# Fitting a nanobody to a cyanobacterial cyclase/dehydrase

A phenylalanine in a loop is the landmark of this site on a cyclase/dehydrase from Cyanobacteriota. In the starting model, side chains from the nanobody's framework and all three of its complementarity-determining regions (CDRs) gather around that ring.

Target sequence: MMPVAAAAPAARVLLKGKDGTYTASMFVATTPKRAWAVLTNYEGLAGQLPDLKASKLLKRQGNKLELQHTYQAPYTFGRRIQATLEMTETPIRKLSYTLIRGDQIRRLQGSWTITPVQGGVQLRHQIQVDPEVPALMRPIYNDLFETNLQQSMQILRKLMEQPG

Starting nanobody: DVQLVESGGGLVHPGGSLRLSCAASGRTSGIFLMGWFRQAPGKDREFVAAILWRSGSAYYADSVQGRFTISRDNDKNSVYLQMNSLKPEDTAVYYCAAVAGRRRGGFVEFHYYWGRGTQVTVSS

Backbone model:
Amino acid sequence: MMPVAAAAPAARVLLKGKDGTYTASMFVATTPKRAWAVLTNYEGLAGQLPDLKASKLLKRQGNKLELQHTYQAPYTFGRRIQATLEMTETPIRKLSYTLIRGDQIRRLQGSWTITPVQGGVQLRHQIQVDPEVPALMRPIYNDLFETNLQQSMQILRKLMEQPG
Amino acid sequence: DVQLVESGGGLVHPGGSLRLSCAASGRTSGIFLMGWFRQAPGKDREFVAAILWRSGSAYYADSVQGRFTISRDNDKNSVYLQMNSLKPEDTAVYYCAAVAGRRRGGFVEFHYYWGRGTQVTVSS
């Protein structure tokens, strides 16, 4: 298992949890408004986050929307799988999601929260995922998923800290 | 930059056996997962078996558990699929697949490779 890449102490990803239930958090030197803009740029994040290849808006009604995500991940040998998520937006503060339907995924839900702190924001991602993988594959799936969570946080931080 | 070449397919009667081989060449460093998929006429490609390169741990689709065995030869950068007790529903083109992890700018980037496939036909 690879350790988290060396980062400044204030930029370290704190990952807690196991077996599909995780909380990842990190300080980001940005404004809540900028963090929100990056996080909700759904179609623009596709191709930038490790496993997310496409994000398509299917419909929006108020603060709820449906996205079709296309993933390409090492545990599927790069085969594309699709998931449709319901997103609930609380602007500049919280983004929640649940799985409506998906290939090879029994459960996927979670939330992103943006909390203003001195000098920036605390970005937090809570996630529950239950993939349809053989039991013997679970430890490898968990290792790869945890790596994805850490890398995704670092990518989001870099995007949020760039001048807009 | 990685090429996968399958061999060993053919025609066999129900209950028979075949051994598939897949040789990896080119920039094989970083490959950590290899496996087999198959695609029957009119169906989607489905997972058959996979092996972790370093540990040798293997896992299988339910439909082949107990009949198929995946193995590896690190010296030859090859994986094998021993298929016993073959059934007509095992008829498919079998594809070798590999996943490599490579470092880029402090992150791990995953690369995916597929072979061209080898035909397996199980017929009475």

Numbering runs sequentially along each chain and follows no antibody scheme. The landmark is target F77, in the loop stretch from Q72 to R79. The site also includes helical surface, with hydrophobic L136, M137, I140 and L144 followed by a more polar patch of Q151, Q154, I155 and K158.

All structures and binding changes here come from a model's assessment of each variant's interface, not from measurement. Each mutant is made from the working design, the best so far, and compared with it.

## M34→R

Binder M34, in CDR1, only grazes target F77. Arginine in its place is predicted to be tolerated, with no gain, so methionine stays. R34 is just as marginal to the ring, which may explain why a new charge matters so little.

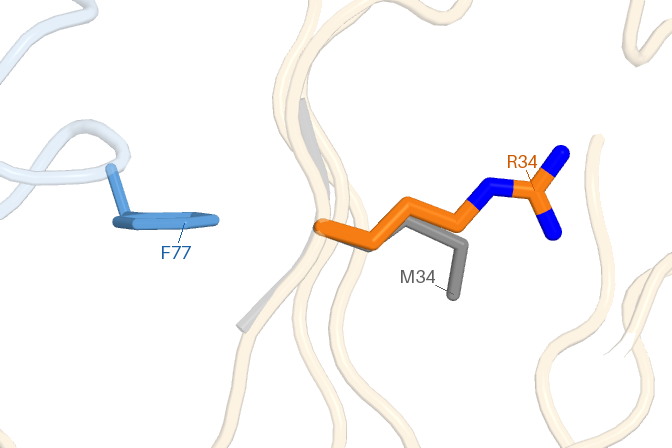
M34→R beside target F77, with the old side chain gray, the new one orange and the target blue. Each close-up shows one of several predicted models, with close polar atoms joined by dashes; the discussion ignores those that don't recur across predictions.

## F107→E

In CDR3, binder F107 lies against target Q151, Q154, I155 and K158. With glutamate there, predicted binding is far weaker, and the mutation is dropped. The model cannot place the mutant reliably. A phenyl ring can cover I155 and the aliphatic stems of its polar neighbors, a role that probably suits a carboxylate poorly.

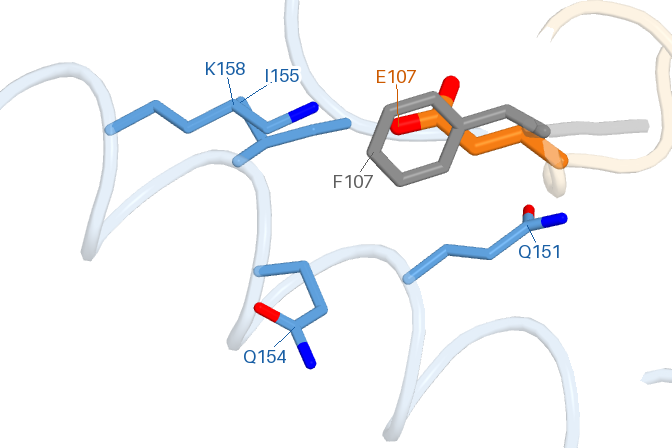
F107→E with target Q151, Q154, I155 and K158.

## L52→I

Binder L52, in CDR2, rests on target I140. Exchanging it for its isomer leaves the prediction essentially level and the working design unchanged. I52 also meets I140, suggesting that this contact does not depend on where the side chain branches.

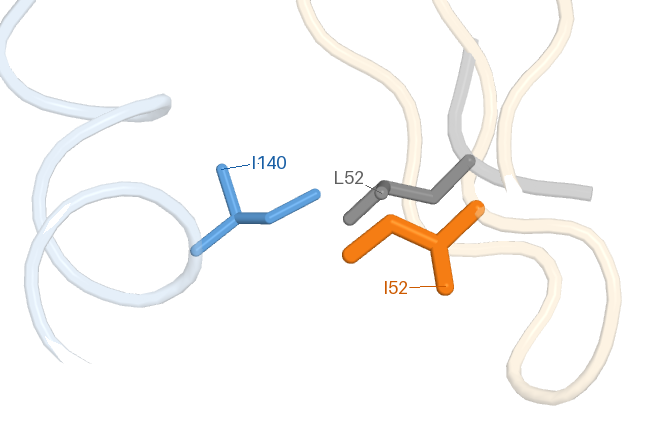
L52→I next to target I140.

## A50→L

Leucine replaces binder A50, a CDR2 residue whose methyl group touches target F77. The mutant comes out behind in the prediction and is set aside. L50 reaches target M137 as well as F77, but binder W114 loses its contacts with target F77 and R79. The extra bulk seems to shift the fit around the loop, costing more than the new contact supplies.

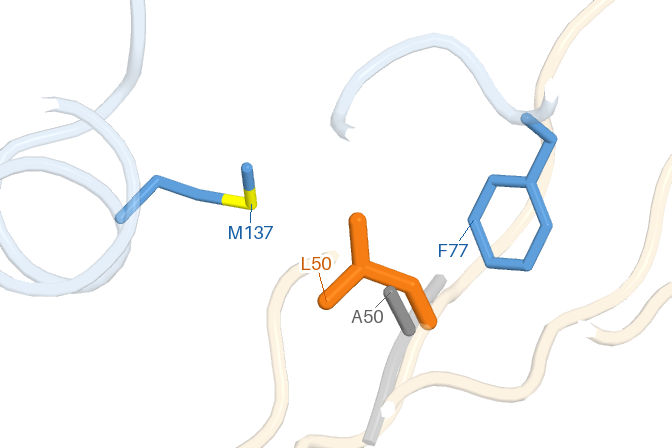
A50→L with target F77 and M137.

## G35→I

Binder G35, in CDR1, lies just within reach of target F77. Isoleucine here is predicted to be severely damaging, and glycine is retained. No dependable arrangement of the complex emerges. A branched side chain may take up space that the target's ring needs.

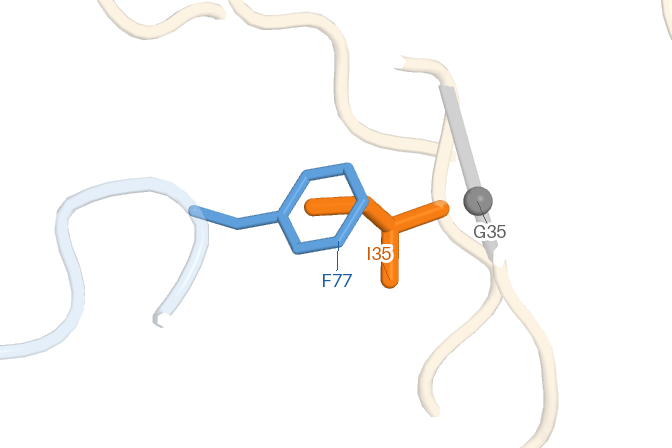
G35→I near target F77, with the mutant laid onto the working design's pose.

## A97→S

This mutation adds a hydroxyl to binder A97, which contacts target F77 from the base of CDR3. The predicted effect is neutral, and alanine remains. S97 preserves the contact, probably because serine is small enough to fit much the same space.

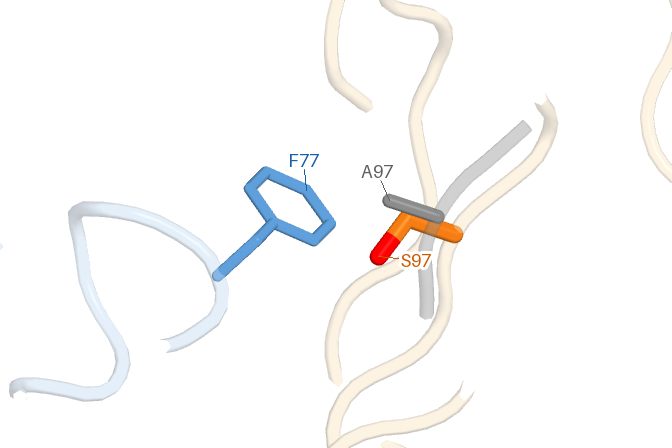
A97→S beside target F77.

## F32→S

The ring of binder F32, in CDR1, leans on target L144. A change to serine is expected to reduce affinity sharply and is not adopted. The mutant's position on the target is uncertain, but a short polar side chain is unlikely to replace the hydrophobic cover that phenylalanine gives the leucine.

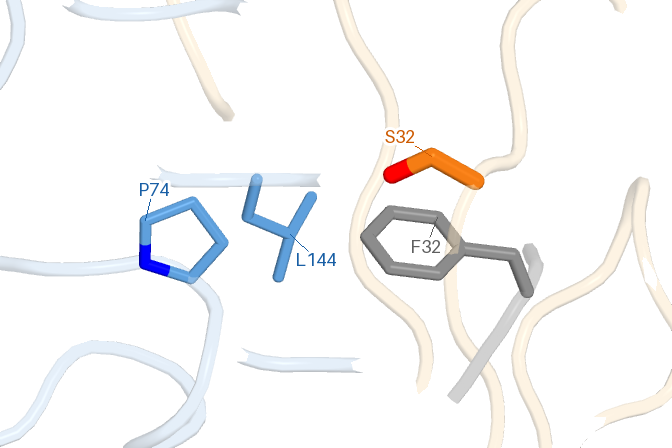
F32→S with target P74 and L144.

## Y112→V

Binder Y112, in CDR3, spreads across the target loop, touching Q72, A73, P74, F77 and G78. The valine mutant falls far behind in the prediction, so tyrosine stays. The model finds no convincing way to dock it. Valine is hydrophobic but presumably too short to span the loop.

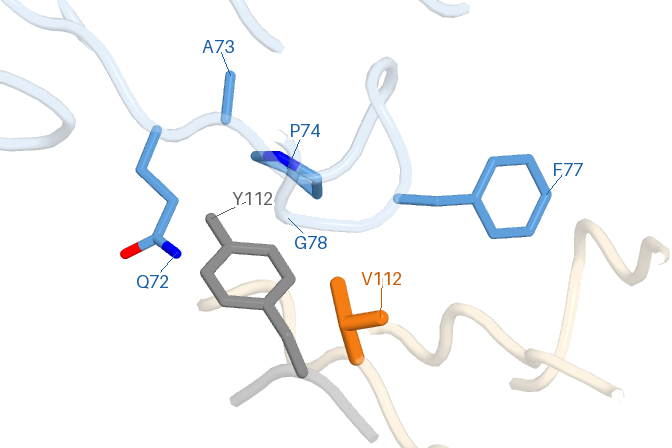
Y112→V with target Q72, A73, P74, F77 and G78.

## Y112→H

Histidine puts a different ring in place of binder Y112 and its broad contact with the target loop. Predicted binding is much weaker, and the mutation is discarded. This complex is also too uncertain to read. Together with valine, the result suggests that neither hydrophobicity nor aromaticity alone is enough, and that tyrosine's size or hydroxyl matters.

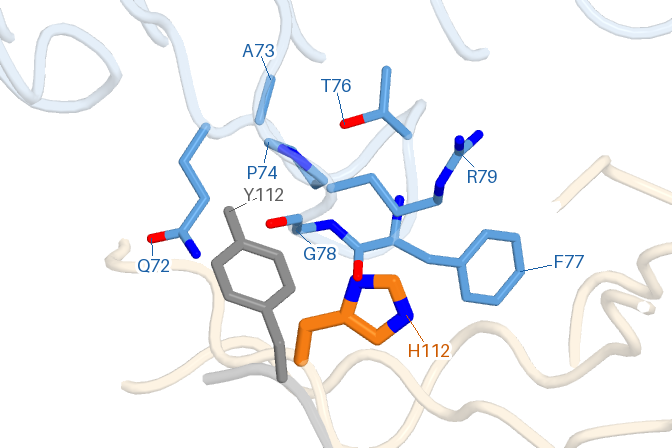
Y112→H laid onto the working design's pose, with target Q72, A73, P74 and T76 through R79.

## L52→E

Glutamate brings a charge to the place where binder L52 meets target I140. The mutation is predicted to be advantageous and joins the working design. E52 still lies against I140, so the contacts do not explain the gain. Its methylene groups may maintain the packing while its carboxylate faces water.

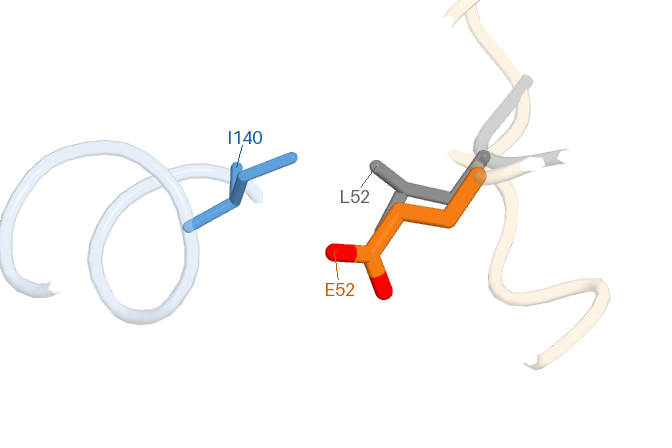
L52→E next to target I140.

## F32→L

Leucine substitutes an aliphatic side chain for binder F32, the partner of target L144. The predicted effect is strongly negative, and phenylalanine is kept. L32 only brushes L144. Since serine also fares badly, the position appears to need the reach and flat face of a ring as well as nonpolar character.

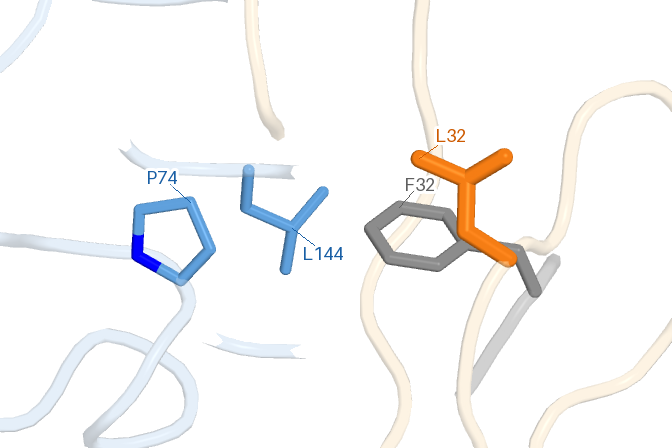
F32→L with target P74 and L144.

## F110→Y

Binder F110, in CDR3, bridges target P74 in the loop and L144 on the helical surface. Tyrosine is expected to enhance affinity and is carried forward alongside E52. Y110 keeps both partners. The added hydroxyl might suit a partly polar environment at the ring's edge, but no new hydrogen bond is identified to account for the improvement.

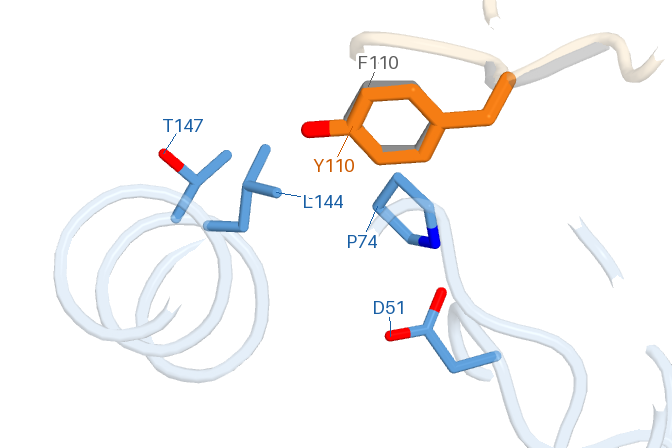
F110→Y with target D51, P74, L144 and T147.

## Y59→E

In the working design, CDR2 residue Y59 covers target L136, M137 and I140. Mutation to glutamate is predicted to be highly damaging and is left out. The model yields no trustworthy placement. Losing the ring and setting a charge against this hydrophobic patch are both plausible causes, even though glutamate is favored at position 52.

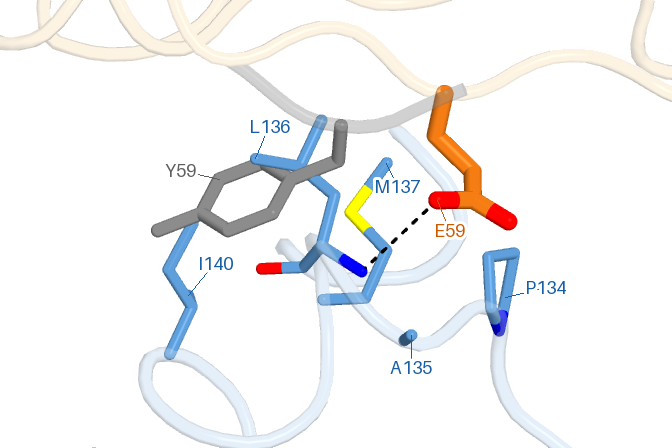
Y59→E with target P134, A135, L136, M137 and I140.

## F107→D

Aspartate replaces binder F107, which at this stage contacts target Q151, Q154 and I155. Predicted binding is weaker, so the ring stays. D107 retains only a glancing contact with Q151, consistent with both acids lacking the surface to cover this patch. The penalty is smaller than for glutamate, though the two mutants derive from different working designs.

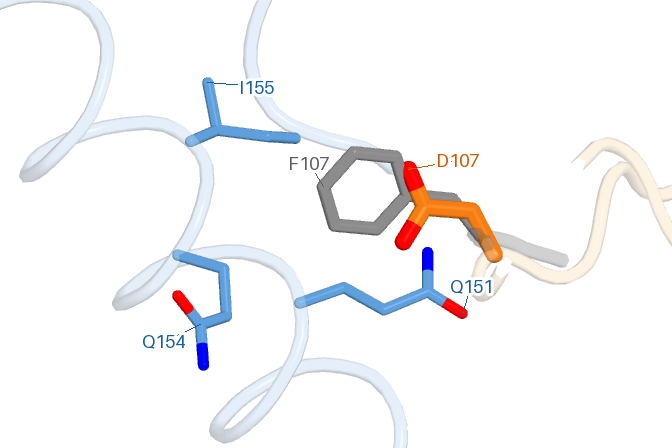
F107→D with target Q151, Q154 and I155.

## Y59→W

Tryptophan enlarges binder Y59, the ring lying over target L136, M137 and I140. This mutant comes out ahead in the prediction and becomes the working design. W59 holds on to M137 and I140 and trades L136 for P134, while binder W114 loses contact with target F77. The broad indole probably fits the nonpolar patch well enough to outweigh those losses.

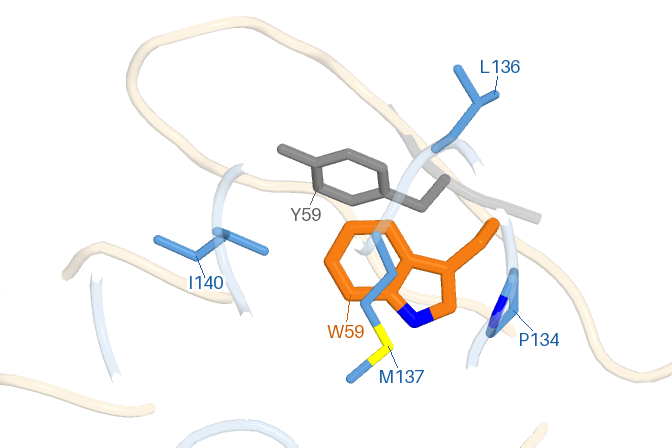
Y59→W with target P134, L136, M137 and I140.

## M34→H

Histidine takes the place of binder M34, at the fringe of target F77. Predicted binding is about the same, and the mutation is not retained. Like methionine and arginine, H34 hardly engages the ring, suggesting that this side chain contributes little to the interface.

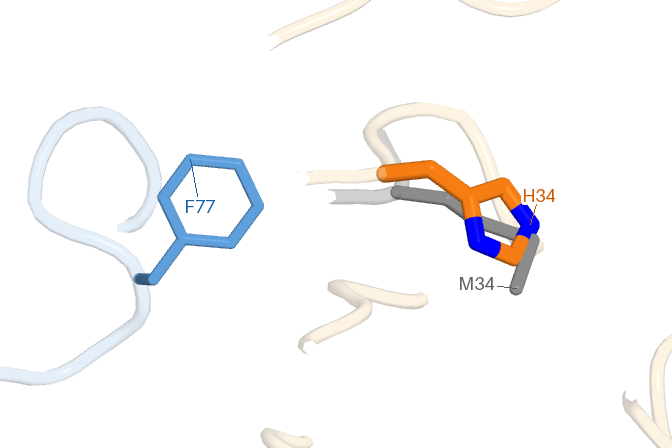
M34→H beside target F77.

## G35→L

Leucine adds a side chain at binder G35, which makes only faint contact with target F77. The mutation is expected to reduce affinity greatly, and glycine stays. The model settles on no reliable complex. Leucine and isoleucine branch differently yet fare alike, which points to bulk as the likely problem.

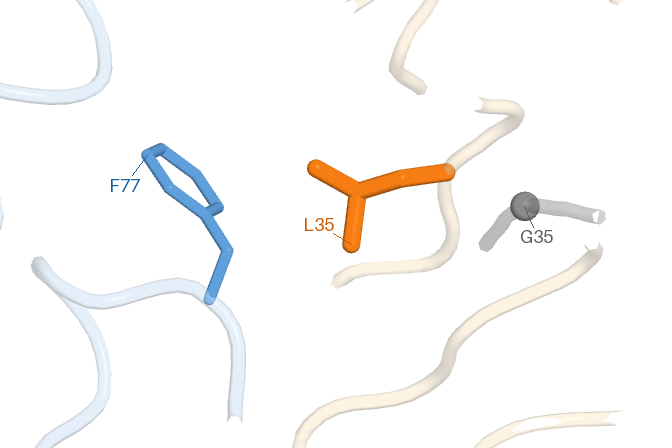
G35→L near target F77.

## L52→E, F110→Y and Y59→W together

The best design overall carries these three mutations. Its predicted binding is far stronger than that of the starting nanobody, and its interface is modeled with confidence.

Final nanobody: DVQLVESGGGLVHPGGSLRLSCAASGRTSGIFLMGWFRQAPGKDREFVAAIEWRSGSAWYADSVQGRFTISRDNDKNSVYLQMNSLKPEDTAVYYCAAVAGRRRGGFVEYHYYWGRGTQVTVSS

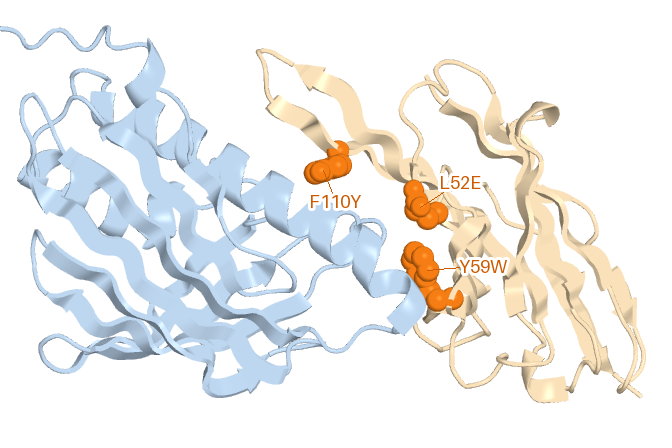
The final complex, with the target pale blue, the binder pale orange and the side chains from L52→E, Y59→W and F110→Y as orange spheres.

## What this target wants from a binder

The predictions favor a pocket that encloses target F77 without crowding it. Binder L33, F37, A50, A97, V99 and Y112 line that pocket, with tyrosine at 112 also spanning the adjacent loop. Glycine at 35 and small residues at 50 and 97 appear to leave the necessary room. Backbone hydrogen bonds link binder R45 to target R79 and binder V108 to target Q151, though neither position is varied here.

Over the helical surface, the predictions favor large aromatic side chains on the binder: F32 and Y110 against target P74 and L144, W59 over P134, M137 and I140, and F107 on the patch around I155. Binder position 52 does best with glutamate among the residues tried, for reasons that remain unclear, and position 34 is permissive.

The changes to avoid, according to the predictions, are added bulk at binder positions 35 and 50, smaller side chains at 32 and 112, and acids in place of the rings at 59 and 107.